Side-chain replacements in an antibody Fv modelled against DnaJ homolog subfamily B member 9

The starting design is an Fv that lays CDR-H3 across a mostly helical face of DnaJ homolog subfamily B member 9. All structures and outcomes are computational predictions, judged at the interface rather than measured.

Target: MGKDYYNVLGIQKGATEDEIKKAYRKQALRYHPDKNKSPKAEDKFKEIAEAYDVLSDPKKKDVYDRFGEEGTCSVDQTQHVVIKSDE

Starting design: VH: QVQLVESGGGVVQPGRSLRLSCAASGFTFSKKDMHWVRQAPGKGLEWVAIIGSDGGNKYYADSVKGRFTISRDNSKNTLHLQMNSLRAEDTAIYYCARDRRLPGMIMIGFVMDVWGQGTTVTVSS VL: QSVLTQPPSVSEAPRQRVTISCSGSSSLMKSADINWYQQFPGKAPKLLIYYNDERASGVSDRFSGSKSGTSASLAISGLQSEDEAYYYCAAIKTRIPDVVFGGGTKLTVL

A model of the two together, with the target as the first chain:
């Protein structure tokens, strides 16, 4: 019912950290708004970024692999820290 | 054709300020994150700061945090580094560098693909 | 002082192959990608390799990068006198806006 982040990145569950990084780089470039003008590119780009945010963080990934998308949302809300870009 | 040219270096006393500039040409400056990197005499490279393509998302190395401010003017294609409260250990060649990444790809690692030739800052005590 | 360790110098004869190592803690190297820069004396650094093994535009295929375990390597085959320079690795974290450079390696071509 929830999103399959591995499918969003075009990889299988059990993919290594390096495979997840490479998949993200490939998909993000494919759907980047500067490179892809299709009507759905922006939504796919956001979806790809969401998948990578979960799968690239060992703690979020462990929760997701065990409990699915619903579990990661709960953990993310209570334990988000880490990457600071000055928005 | 892609070019970065730093300026504003010089000799200053400890505790004084200096403002560096970097003129960019040959690419769409407003779509690229930009860096400052420095190299002390006879030493290796040290990353100093990054600024996002729109002028936000500023980050600094701990050694300069609170004293240096990175900024940019996209209408003039210029990057700046305001250096306050300068110390002897700030003596270095300062390079500006362009990030290879496209906008919005903040979760992938930095790649500095184009560098200027540097401007020298000497803080004599 | 540097969290990335490179040998201070390496040397090898012309037309031979040399490798330059870059190592760090297990936690850093497991999550980081490694870039490589070349710097001639008095000149700005130049990007050679990014994301462990991707060659920058215009860089000879004599240069290659790899990463395994807690170590990364830059390999230069068919050594030429113009390869004599300083070489820096940089660890690039994917979730933290931070760049850590190694101390640099001086390559001497004998």

H: and L: mark the binder's heavy and light chains, each numbered sequentially; unprefixed residues belong to the target. H:Leu102, H:Met105, H:Met107 and H:Ile108 cover a patch including Tyr24, Ala28, Leu29, His32 and Tyr52. Nearby, L:Asp33 forms salt bridges with Lys21 and Arg25. Each variant is made from the parent sequence, the best design so far.

(1) The H:Pro103Asn/L:Asp33Trp variant is predicted to bind more weakly than the parent sequence. It has no reliable pose. Proline stiffens the loop where its backbone hydrogen-bonds to His32, and tryptophan cannot reproduce aspartate's salt bridges, so either replacement could be responsible.

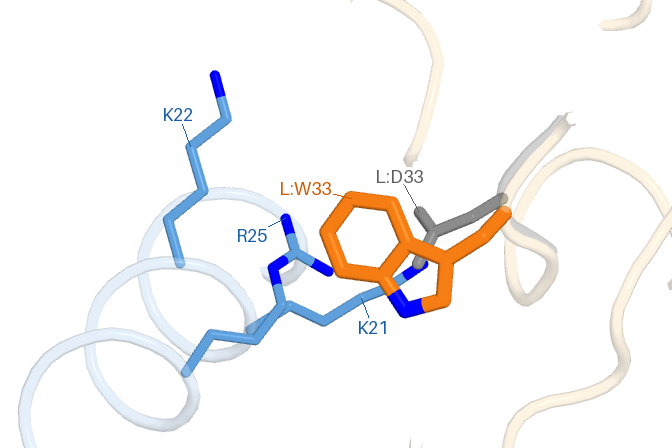
L:Asp33Trp overlaid on the parent pose near Lys21, Lys22 and Arg25, with the old side chain gray, the new one orange and target residues blue. These views use one predicted model apiece and draw its polar contacts as dashes; some don't hold up in repeat predictions, and the text doesn't count them.

(2) H:Leu102Thr lowers predicted affinity. Leucine rests against Leu29, His32 and Lys35, whereas the variant cannot be placed with confidence. Threonine is probably too short and polar for this surface.

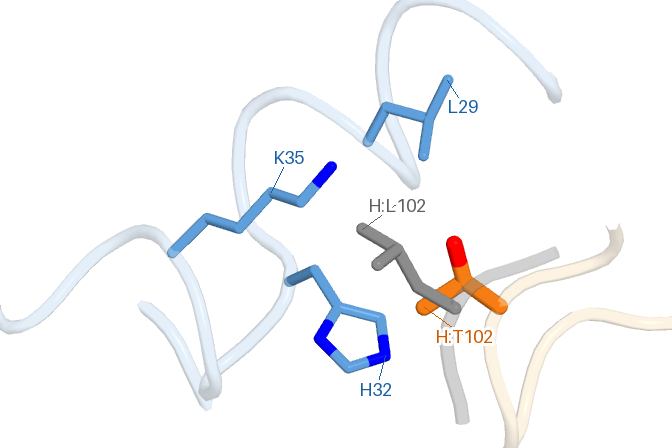
H:Leu102Thr with target Leu29, His32 and Lys35.

(3) With L:Ser31Lys/L:Asn52His, the complex is expected to form more readily. L:Lys31 keeps the backbone hydrogen bond to Lys21 and adds a salt bridge with Glu17, while L:His52 grazes Asp18. The pose shifts, bringing H:Ile106 against Tyr24 and Ala49 and separating L:Asp33 from the like-charged Asp18. Both replacements enter the parent sequence.

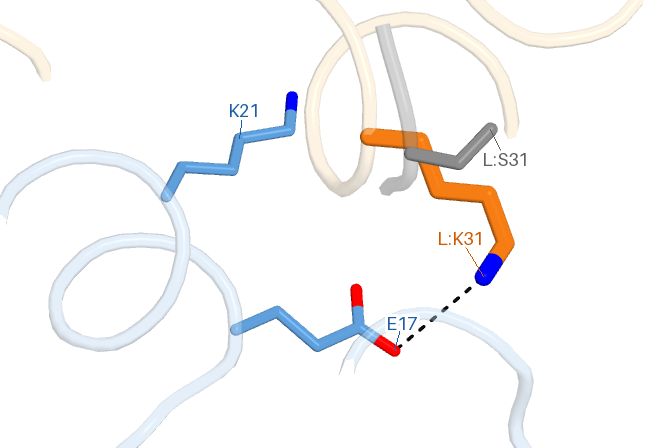
L:Ser31Lys with target Glu17 and Lys21.

(4) For the reversion L:Lys31Ser, the prediction is enhanced binding. The Glu17 salt bridge disappears, the backbone bond to Lys21 remains, and L:His52 now hydrogen-bonds to Asp18. Serine is carried forward, leaving histidine as the only change from the start and the source of the gain so far.

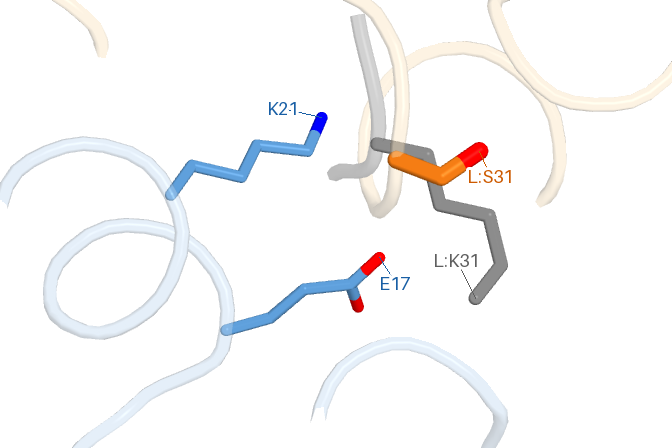
L:Lys31Ser with target Glu17 and Lys21.

(5) Carrying H:Met107Arg/H:Ile108Thr/L:Leu28Ile, the modelled binder holds the target less firmly. Arginine preserves methionine's contacts with Tyr52 and Asp53, and adds a salt bridge to Asp53 and a hydrogen bond to Ser56. H:Thr108 still meets Tyr24, and L:Ile28 stays off the target. L:Lys67 loses a salt bridge with Asp18, but the contacts do not clearly explain the decline.

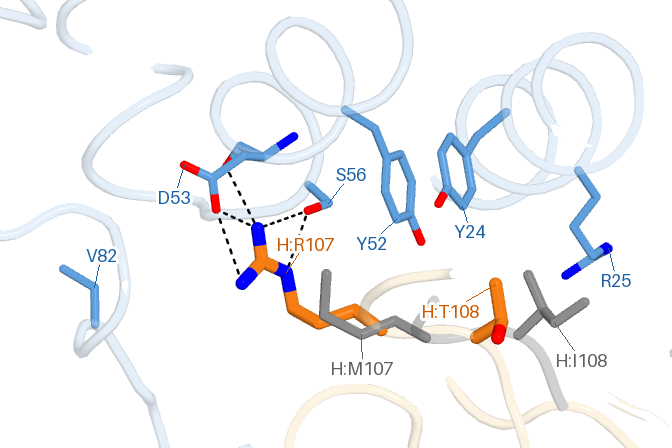
H:Met107Arg/H:Ile108Thr with target Tyr24, Arg25, Tyr52, Asp53 and Ser56.

(6) H:Ile108Thr/L:Ser31Lys falls below the parent sequence in predicted binding. Threonine keeps the Tyr24 contact with less nonpolar surface, and lysine restores the Glu17 salt bridge. That bridge again accompanies a poorer result, perhaps because an exposed ion pair repays little of the cost of ordering a lysine.

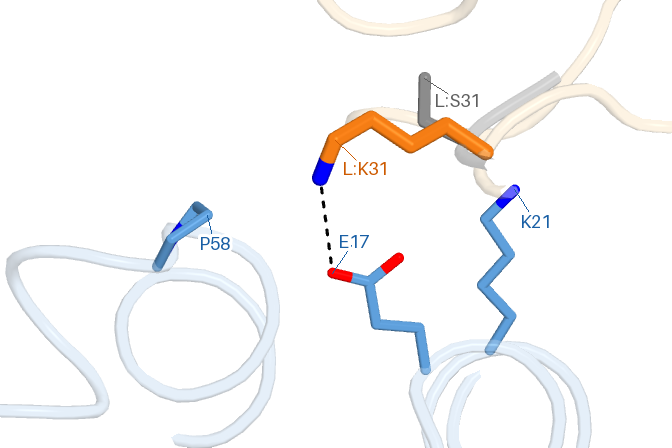
L:Ser31Lys with target Glu17 and Lys21.

(7) The H:Met107Arg/L:Leu28Ile/L:Lys30Arg variant is a stronger predicted binder than the parent sequence. H:Arg107 again engages Asp53 and Ser56, and H:Ile108 gains contact with Arg25. Neither light-chain replacement touches the target consistently. Comparison with variant 5 suggests that isoleucine suits H:108 better in this setting, although L:Arg30 also differs. All three replacements are kept.

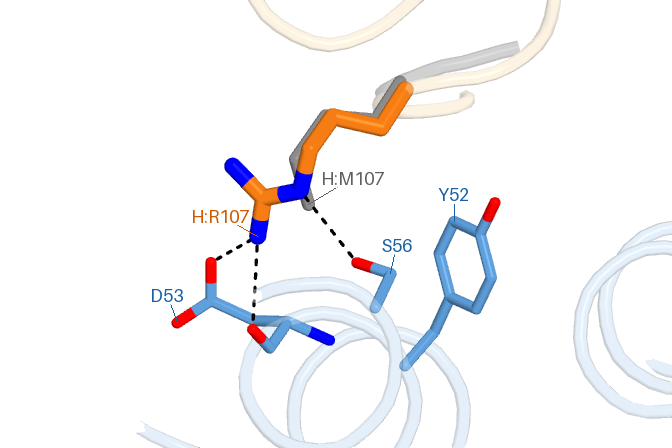
H:Met107Arg with target Tyr52, Asp53 and Ser56.

(8) H:Pro103Leu/H:Ile108Thr/L:Ser31Lys sharply lowers computed affinity. No dependable pose emerges. The parent residues contact His32, Tyr24, Arg25 and Lys21, so the replacements disturb several parts of the interface at once, and their effects cannot be separated.

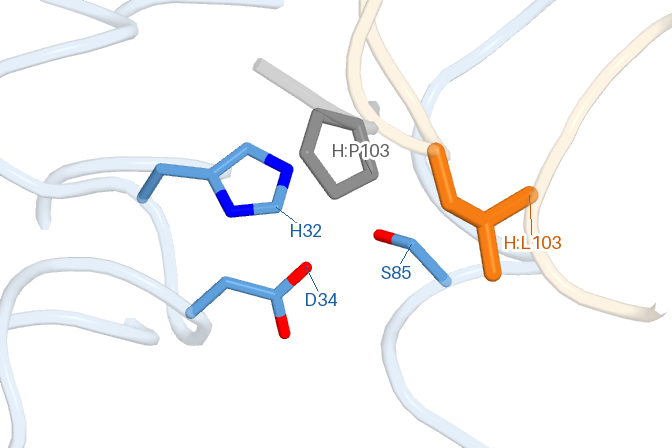
H:Pro103Leu with target His32 and Asp34.

(9) With H:Gly109Asp, the complex is expected to form about as readily. Glycine has no stable contact, whereas aspartate forms a salt bridge with Arg25. H:Ile108 gains Lys21 and Tyr52, but H:Leu102 leaves Leu29 and H:Arg107 loses its backbone bond to Tyr52. Gains and losses appear to cancel, and the parent sequence stands.

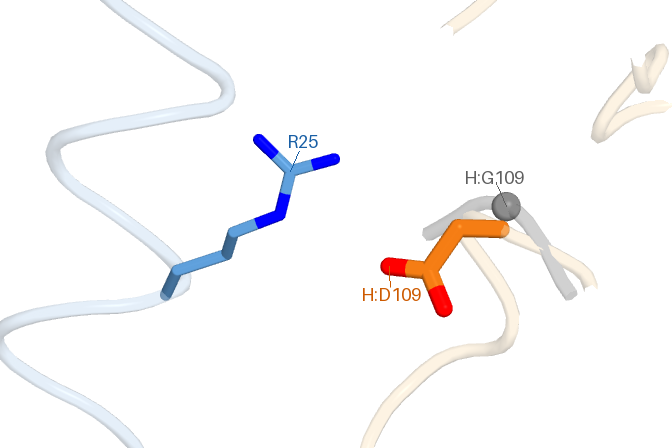
H:Gly109Asp with target Arg25.

(10) For H:Pro103Leu/H:Ile108Thr/H:Gly109Asp, the prediction is improved binding. H:Leu103 keeps the backbone bond to His32. H:Thr108 fits against Lys21, Tyr24 and Tyr52 and hydrogen-bonds to Arg25, which isoleucine's side chain cannot do. H:Asp109 only brushes Arg25, while L:Asp33 regains its salt bridge there. This variant differs from variant 8 only in having H:Asp109 and L:Ser31, so the value of the two shared replacements evidently depends on context. It becomes the parent sequence.

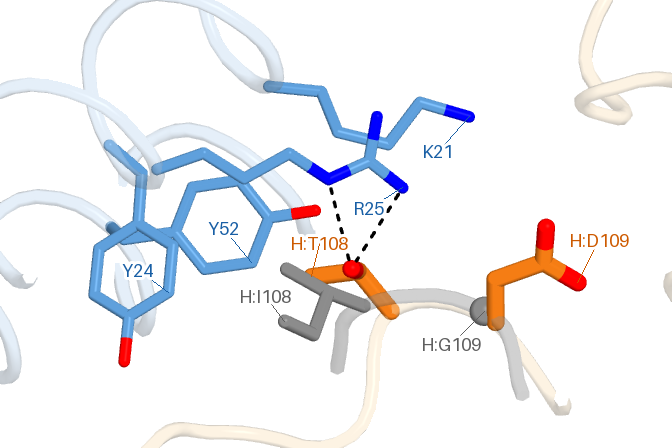
H:Ile108Thr/H:Gly109Asp with target Lys21, Tyr24, Arg25 and Tyr52.

(11) Carrying H:Met105Ile/L:Ile34Leu/L:Ile92Thr, the modelled binder holds the target far less firmly. Isoleucine retains methionine's contacts with Ala28, His32 and Phe45 and adds Tyr24, so the contacts alone do not account for the drop. Its branched shape may fit poorly, or the light-chain replacements, both off the target, may unsettle their loops.

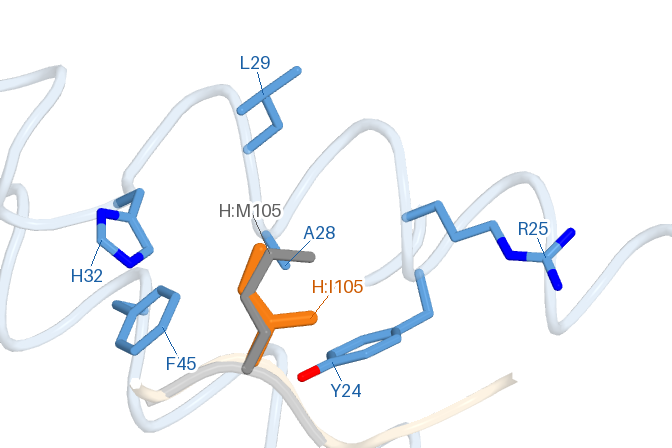
H:Met105Ile with target Tyr24, Ala28, His32 and Phe45.

(12) H:Leu102Pro ranks far below the parent sequence in predicted binding. Leucine lies against His32, but the proline variant has no well-defined pose. Like threonine, proline lacks leucine's reach, and it may also distort the loop backbone.

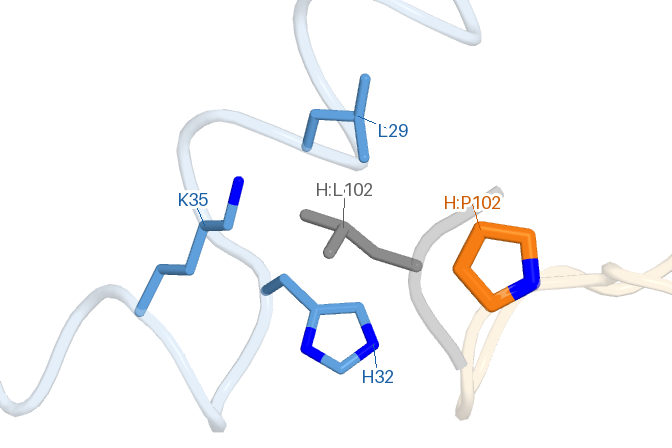
H:Leu102Pro with target Leu29, His32 and Lys35.

(13) The H:Leu102Asp/H:Ile106Gln variant is predicted to be a much weaker binder. Its placement is uncertain. Polar groups replace both the leucine on His32 and the isoleucine on Tyr24, Ala49 and Tyr52, and burying either is probably costly.

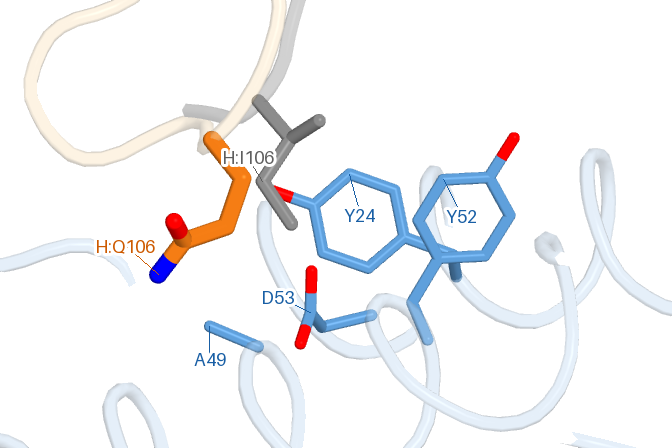
H:Ile106Gln overlaid on the parent pose near Tyr24, Ala49 and Tyr52.

(14) H:Met105Val greatly lowers predicted affinity. The model finds no convincing pose. Valine, like isoleucine in variant 11, branches close to the backbone, which suggests that the site between Ala28, His32 and Phe45 needs methionine's length and flexibility.

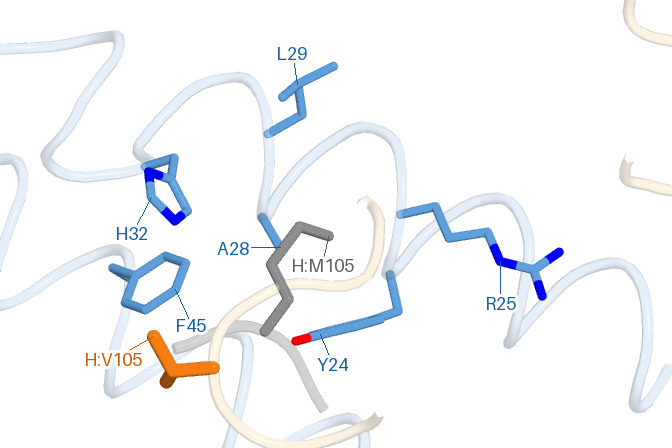
H:Met105Val overlaid on the parent pose near Ala28, His32 and Phe45.

(15) With H:Ile106Val, the complex is expected to form less readily. Valine keeps the backbone bond to Tyr24 and the packing against both tyrosines, but no longer reaches Ala49. The missing carbon probably leaves a small gap.

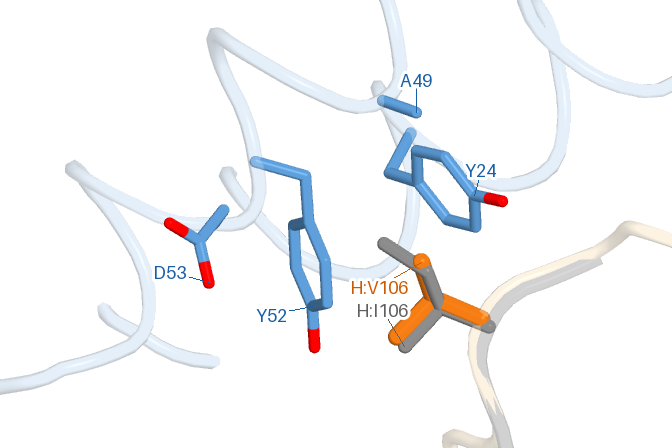
H:Ile106Val with target Tyr24, Ala49 and Tyr52.

The best design is variant 10, which is predicted to bind far better than the start and has a confidently modelled interface. It carries H:Pro103Leu/H:Met107Arg/H:Ile108Thr/H:Gly109Asp and L:Leu28Ile/L:Lys30Arg/L:Asn52His.

Final design: VH: QVQLVESGGGVVQPGRSLRLSCAASGFTFSKKDMHWVRQAPGKGLEWVAIIGSDGGNKYYADSVKGRFTISRDNSKNTLHLQMNSLRAEDTAIYYCARDRRLLGMIRTDFVMDVWGQGTTVTVSS VL: QSVLTQPPSVSEAPRQRVTISCSGSSSIMRSADINWYQQFPGKAPKLLIYYHDERASGVSDRFSGSKSGTSASLAISGLQSEDEAYYYCAAIKTRIPDVVFGGGTKLTVL

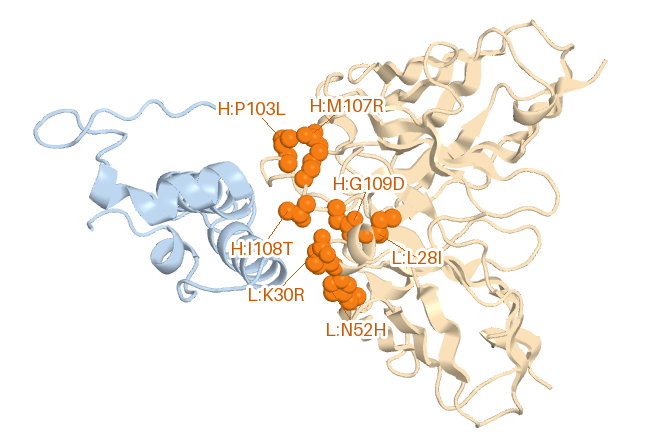
The final complex, with the target pale blue, the binder pale orange and side chains that differ from the start as orange spheres.

For this target, the predictions favor a nonpolar CDR-H3 core: leucine at H:102 against His32, methionine at H:105 reaching Phe45, and isoleucine at H:106 spanning Tyr24, Ala49 and Tyr52. Backbone hydrogen bonds from H:103, H:106 and L:31 hold His32, Tyr24 and Lys21, and serine is preferred to lysine at L:31.

Around that core, the favored design pairs L:Asp33 with Lys21 and Arg25, H:Lys31 with Asp34, and L:Tyr51 with Arg25. Histidine at L:52 helps when introduced, while arginine at H:107 succeeds only as part of a group, and threonine at H:108 only alongside H:Leu103 and H:Asp109. The predictions argue against shorter or polar side chains at H:102 and H:106, against early branching at H:105, and against assuming that an added salt bridge will improve binding.